# A nanobody against bacterial acylphosphatase

The target is a bacterial acylphosphatase, a small enzyme that hydrolyzes acyl phosphates. The site spans two helices and neighboring loops and strands, mixing aromatic and charged side chains.

Target sequence: MAAIIARRFLISGRVQGVFFRWFAKERADSLSLKGWVCNLPDGKVEVWAEGEEDKIRELRSHLQQGPPEAYVTSVQETEEEPRRIYTNFSISHFYR

Starting nanobody: QVQLVESGGGLVQAGGSLRLSCAASGFTLSKAYTAWYRQAPGKEREWVAAIGGRLGGTRYADSVKGRFTISRDNAKNTVYLQMNSLKPEDTAVYYCNVAERLSDDYFRPYWGQGTQVTVSA

The two are predicted to dock like this:
């Protein structure tokens, strides 16, 4: 069995209001990744992704590019422990 | 009633060209996010190109850069994928996907039924 890893991505730039969350969801779905994406109050986008390492690496490449009208200035990646509670990849609200 | 209809697929020899169309009815493409995906037999669905938002910016997968061009005709409410220098590995069913943003956190997706592209050696 391939190992399941988790990564948290913090994406900076002109990344809200440009379909970034939809873009991230569609790319993650096509890679069979689980987790979520949300807009943060400070203008960044946050992604949590769980799955195979090579698929997460591919997602990172997509996030660095961004959707057509985004301008990504940085993608910070943090290693995390898989939660193993996600059944899909979703667009989430930031409640705090 | 909302529909997406892909057309323009067919059989072509390597090096040839095809233009795919994705025509929308029941909603407007001019502010939507539109992407082309493809799926070959026995392979996962692969993103190909996207055009999105009000400004119509574009993005391409590395495998198609320089060969494919995505465009949008707002008057005809249609998105096109011009495919040049086609290779046998471009053989797949091509799908049009459109997302409308209905609220801050809610996107409504639409998928076409697909159009077959076959590139012979």
């Amino acid at each position: 069995m391939a190992a399941i890893i988790a990564r948290r991505f913090l994406i900076s730039g002109r990344v809200q209001g440009v379909f970034f969350r939809w873009f991230a969801k569609e790319r993650a779905d096509s890679l069979s990744l689980k987790g979520w994406v949300c807009n943060l109050p400070d203008g960044k986008v946050e992604v949590w992704a769980e799955g195979e390492e090579d698929k997460i690496r591919e997602l990172r490449s997509h996030l660095q590019q961004g959707p057509p009208e985004a301008y990504v200035t940085s993608v910070q990646e943090t290693e995390e422990e898989p939660r193993r509670i996600y059944t899909n990849f979703s667009i989430s609200h930031f409640y705090r | 009633q909302v529909q997406l209809v892909e057309s323009g697929g067919g059989l072509v020899q390597a090096g040839g060209s095809l233009r795919l169309s994705c025509a929308a009815s029941g909603f407007t493409l001019s502010k939507a996010y539109t992407a082309w995906y493809r799926q070959a037999p026995g392979k996962e669905r692969e993103w190909v190109a996207a055009i999105g938002g009000r400004l119509g910016g574009t993005r391409y997968a590395d495998s198609v850069k320089g060969r494919f061009t995505i465009s949008r005709d707002n008057a005809k409410n249609t998105v096109y994928l011009q495919m040049n220098s086609l290779k046998p590995e471009d053989t797949a069913v091509y799908y049009c996907n459109v997302a409308e943003r209905l609220s801050d956190d809610y996107f409504r997706p639409y998928w076409g039924q697909g159009t077959q592209v076959t590139v012979s050696a």

All structures and effects on binding here come from computation, not experiment. Numbering is sequential along each chain, and residues belong to the nanobody unless marked as the target's. Each design modifies the template, the best design so far.

## CDR2 and the aromatic patch

What does G52L do where CDR2 grazes target P68 and E69?

The design is predicted to bind far worse. No reliable pose emerges, perhaps because leucine finds no room against this target loop.

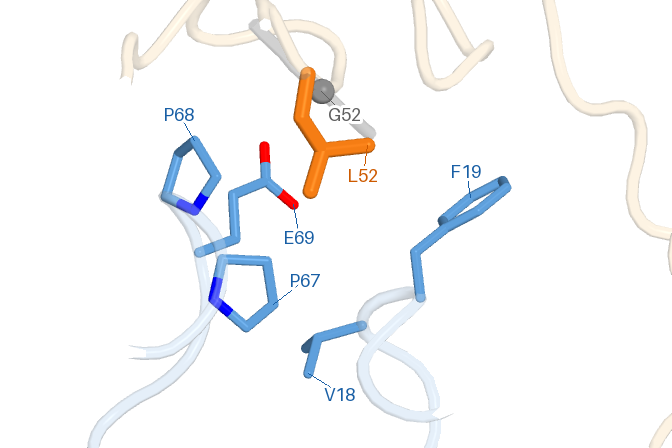
G52L near target F19, P68 and E69, with the old residue gray, the new one orange and target residues blue. Each close-up shows one of several predicted models, with close polar atoms joined by dashes; the text follows the consensus of the predictions, so the two can differ.

How does Y33F/I51L/D105V/P109W fare? Y33 rests on target F19, W22 and P68, I51 brushes target P68, D105 bonds to target R21 and H93, and P109 lies on target W22.

Predicted binding is far worse. The complex is too uncertain to show which substitution is responsible.

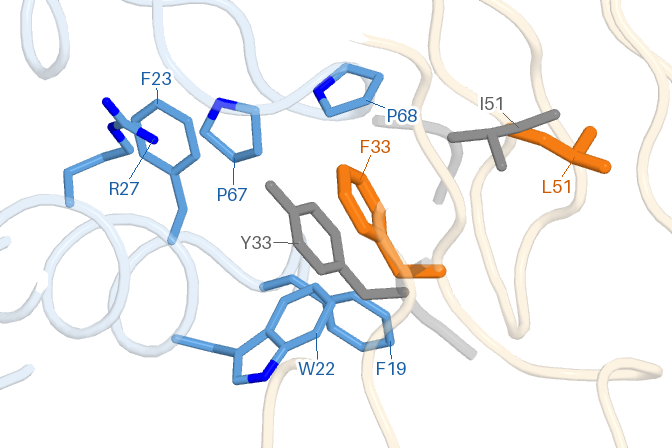
Y33F and I51L with target F19, W22 and P68.

Does T58D matter, given that T58 only skims target P68?

It is predicted to bind far worse. Aspartate makes the same faint contact, but R59 loses hydrogen bonds to the backbone of target Q65 and P68, suggesting that the new charge disturbs its neighbor.

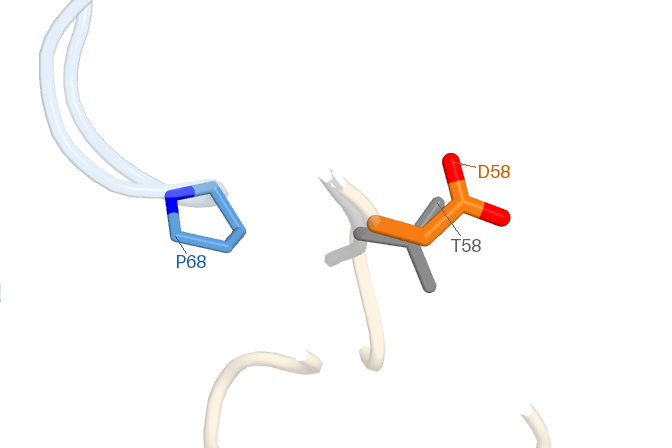
T58D beside target P68.

What if P109F replaces the proline lying on target W22?

The prediction is far worse binding. F109 still meets target W22, but R59 and D105 lose hydrogen bonds to target Q65 and H93, respectively. The larger ring may shift the whole nanobody.

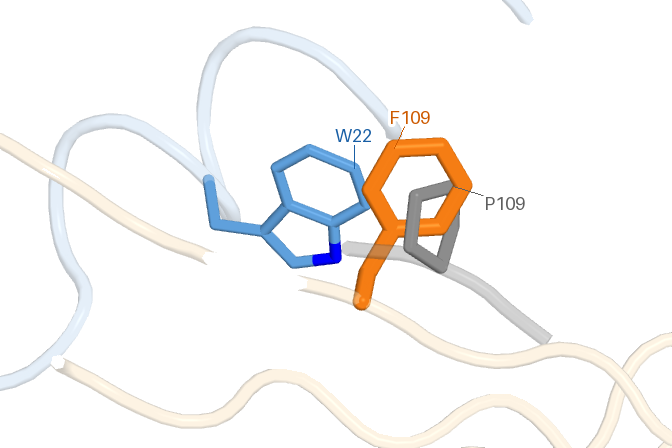
P109F against target W22.

## Around target R21 and E69

What follows when D105N neutralizes an aspartate that forms a salt bridge with target R21 and a hydrogen bond to target H93?

Predicted binding is about the same, and the template stays. Asparagine hydrogen-bonds to both partners and rests on the histidine, so the charge seems dispensable.

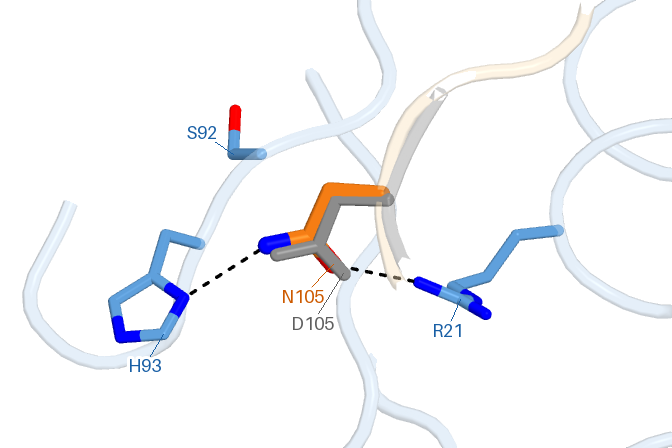
D105N with target R21, S92 and H93.

What about A50F/G52K/R54P/D105L? A50 sits on target P68, G52 and R54 lightly touch the same loop, and D105 pairs with target R21.

This design is predicted to bind far worse and has no dependable pose. Crowding in CDR2 is one plausible cause.

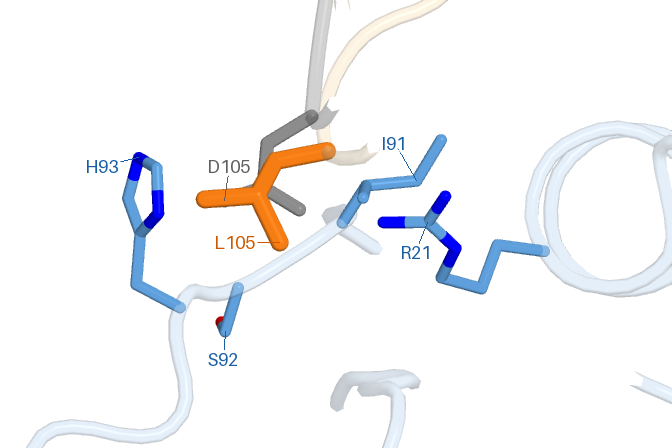
D105L laid onto the template's pose, near target R21 and H93.

How does G53E/G57I/N97L/D104E compare? G53 and N97 make only glancing contacts, the G57 backbone bonds to target E69, and D104 holds target R21 through both backbone and charge.

It is predicted to bind far worse. With no trustworthy complex, contacts cannot explain why.

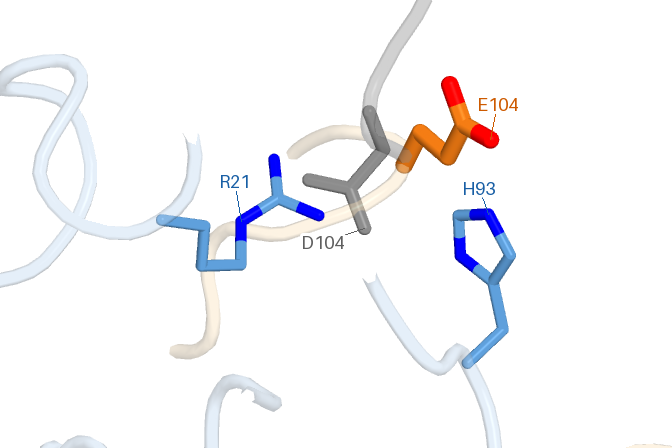
D104E near target R21 and H93.

What comes of R54Y/R101S/D104E/Y106G? R54 grazes target E69, R101 lies on target F19 near the like-charged target R21, D104 pairs with that arginine, and Y106 has no lasting contact.

Binding is predicted to be worse. Y54 gains a backbone hydrogen bond to target E69 and S101 stays on target F19, but E104 keeps only the backbone bond to target R21. The lost salt bridge may contribute, as may a loop loosened by glycine.

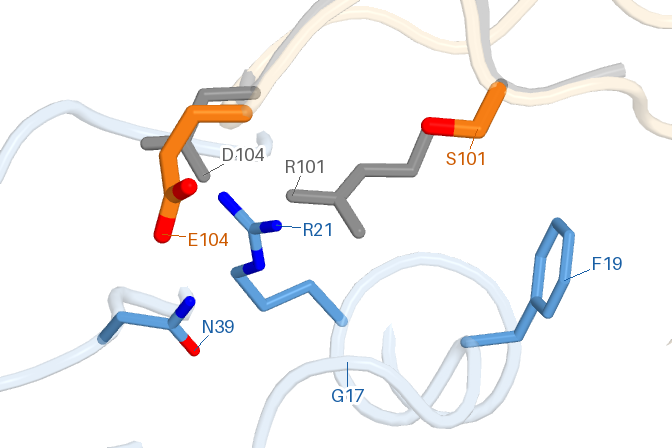
R101S and D104E with target F19 and R21.

And Y33L/R59W/D105S? Y33 covers target F19, W22 and P68, R59 hydrogen-bonds along the target backbone from Q65 to P68, and D105 engages target R21 and H93.

Far worse binding is predicted, without a credible pose. Losing the Y33 ring could matter, though this design does not isolate it.

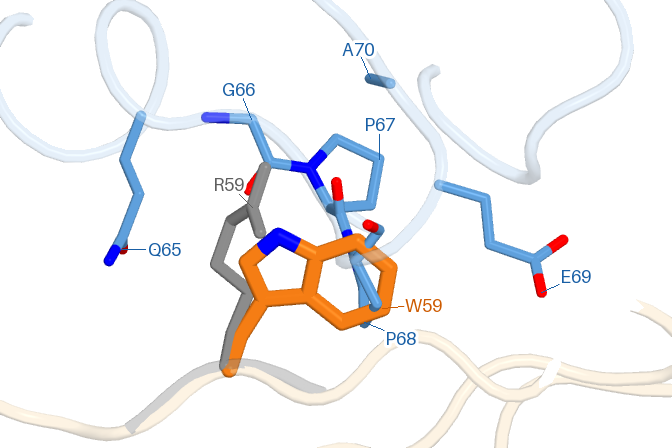
R59W superimposed on the template's pose, beside target Q65 to A70.

## The center and the proline loop

What does A99G do, removing a methyl group that rests on target W22?

The design is predicted to bind better and becomes the template. G99 hardly reaches target F19 and W22, but Y33 now packs against target F23 and hydrogen-bonds to target R27. That repositioning probably outweighs the contacts CDR3 loses with target R21 and H93.

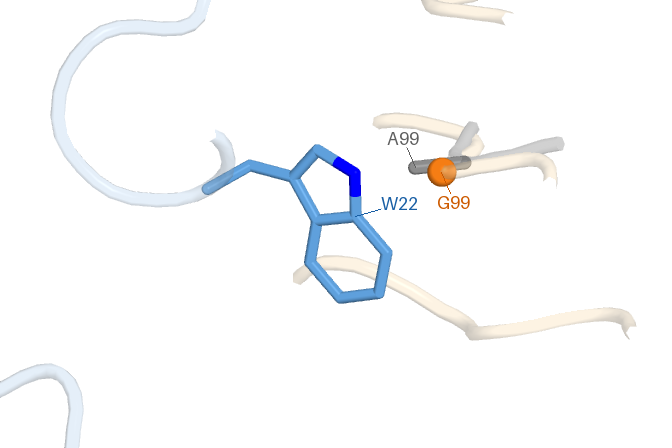
A99G next to target W22.

How does L55R/G99V/R101Q affect this template? L55 packs and bonds against target E69, G99 skims target F19 and W22, and R101 lies on target F19.

Predicted binding hardly changes, so the template is kept. V99 contacts both aromatic rings and Q101 removes a like charge near target R21, but R55 places one near target R14 and Y33 loses its new contacts. Gains and losses may cancel.

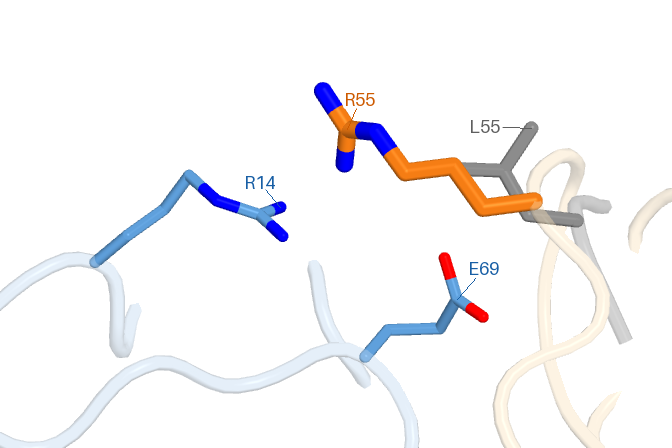
L55R with target R14 and E69.

What if R59T shortens the arginine that now bonds to the backbone of target Q65, G66 and P67?

It is predicted to bind worse. Threonine only leans on target P68, and in this setting nothing appears to make up for the lost bonds.

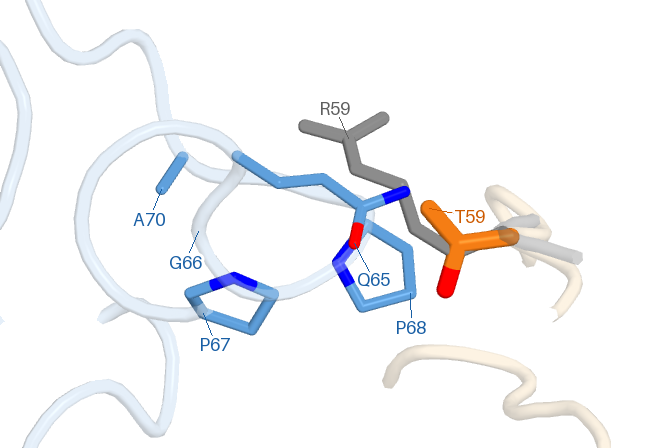
R59T beside target Q65 to P68.

How about R59G/N97K/D104L/P109W? R59 grips that same loop, N97 brushes target W22 and E26, the D104 backbone bonds to target R21, and P109 rests on target W22.

Modelled binding is far worse, and the pose is unresolved. Bulk at 109 is a suspect, given P109F.

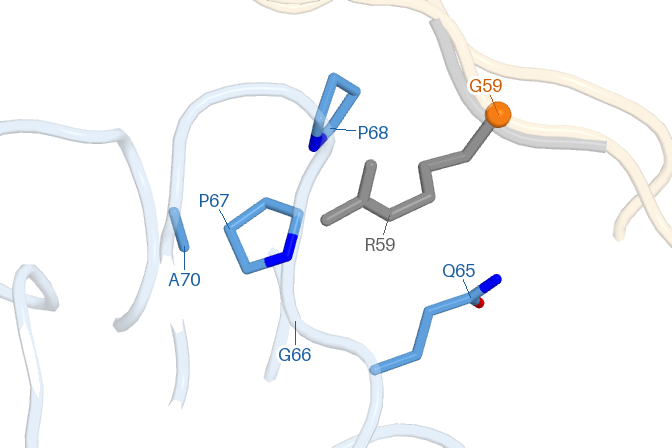
R59G laid onto the template's pose, near target Q65 to P68.

What does R59Y/N97D/D104E do at those same contacts with target Q65 to P68, W22, E26 and R21?

It too is predicted to bind far worse, with no reliable placement. An acid near target E26 might add repulsion to the loss of the arginine's bonds.

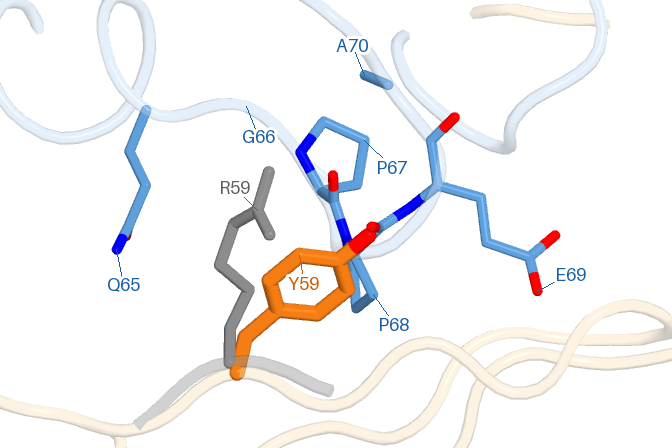
R59Y overlaid on the template's pose, with target Q65 to A70.

## The loops surrounding target F19

What results from G53A/G57L/G99V/D105T? Between them, the glycines lightly touch target F19, W22, P68 and E69, while D105 pairs with target R21 and leans on target H93.

Better binding is predicted, and all four substitutions enter the template. A53 remains a faint contact, L57 covers target P68 and E69 with a backbone bond to the latter, and V99 meets target F19 and W22. T105 packs against target I91 and H93, hydrogen-bonding to the histidine, and D104 regains its salt bridge. Broader packing probably helps, though no single substitution can be credited.

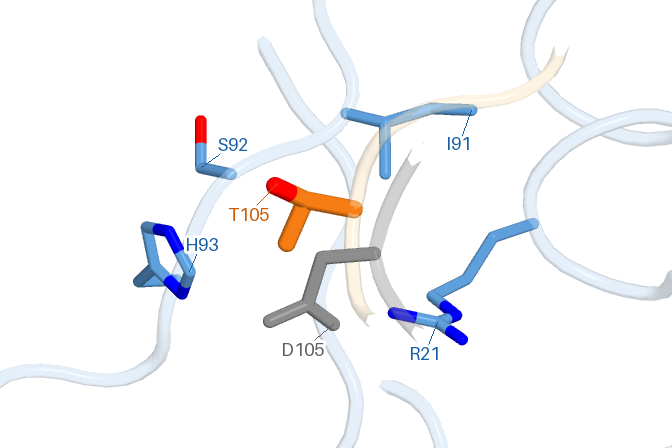
D105T among target R21, I91 and H93.

Does E100D, shortening an acid that just reaches target F19, change anything?

The design is predicted to bind about equally and is not carried forward. D100 is just as peripheral, which may explain the indifference.

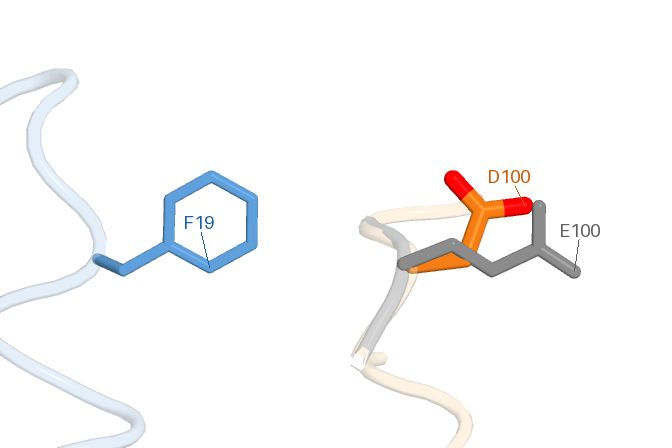
E100D near target F19.

What about Y33V/A53S/T105M? Y33 lies on target F19, W22 and P68, A53 grazes target F19 and E69, and T105 contacts target I91 and H93.

Predicted binding is far worse, with no convincing pose. Valine may be too small to replace the tyrosine ring, and methionine lacks threonine's hydroxyl, but the effects cannot be separated.

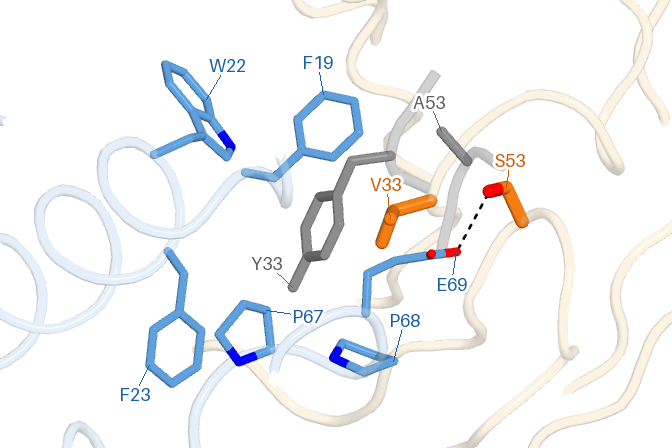
Y33V and A53S with target F19, W22, P68 and E69.

How does T34S/R59G/R101Q fare? T34 has no steady partner, R59 bonds to the target backbone from Q65 to P67, and R101 rests on target F19 near target R21.

This design is predicted to bind better and becomes the template. S34 stays off the target, G59 only brushes target P68, and Q101 keeps its packing without the positive charge. Framework E44 also regains a salt bridge with target K55. Better charge matching may offset the bonds lost at 59, whose removal appeared costly when R59T came alone.

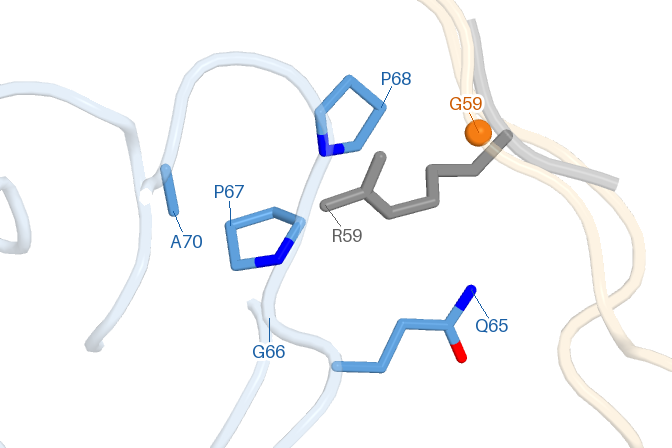
R59G beside target Q65 to P68.

What if F107W enlarges the ring nestled among target F19, R21, W22 and I91?

It is predicted to bind far worse. Tryptophan keeps those partners, but T105 loses its packing on target I91 and its hydrogen bond to target H93, suggesting that the bigger ring displaces part of CDR3.

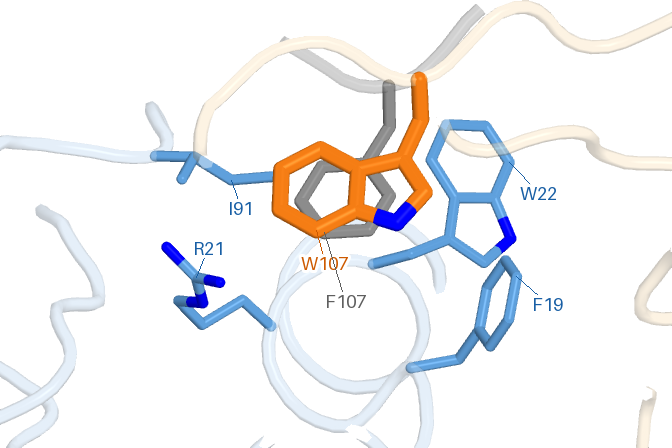
F107W among target F19, R21, W22 and I91.

## The whole interface

The best design carries T34S/G53A/G57L/R59G/A99V/R101Q/D105T. It has a confidently modelled interface and is predicted to bind far better than the starting nanobody.

Final sequence: QVQLVESGGGLVQAGGSLRLSCAASGFTLSKAYSAWYRQAPGKEREWVAAIGARLGLTGYADSVKGRFTISRDNAKNTVYLQMNSLKPEDTAVYYCNVVEQLSDTYFRPYWGQGTQVTVSA

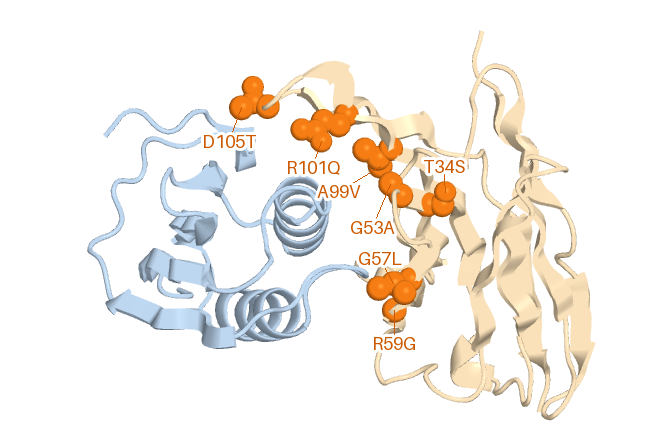
The final complex, with the target pale blue, the nanobody pale orange and side chains that differ from the start as orange spheres.

The predictions favor a closely fitted hydrophobic center over target F19 and W22, built from Y33, V99, F107 and P109, although glycine also serves at 99. Larger rings at 107 or 109 are disfavored. Every design replacing Y33 fares poorly, though always alongside other substitutions.

At target P68 and E69, they favor small residues at 50 and 52, leucines at 55 and 57, and CDR2 backbone hydrogen bonds to the glutamate. Bulk at 52 and aspartate at 58 are best avoided, while R59 can give way to glycine in a suitable combination.

Around target R21 and H93, the preferred pattern is aspartate at 104, a neutral residue at 101 and a small hydrogen-bonding side chain at 105. Framework E44 and R45 complete the modelled interface with salt bridges to target K55 and E26.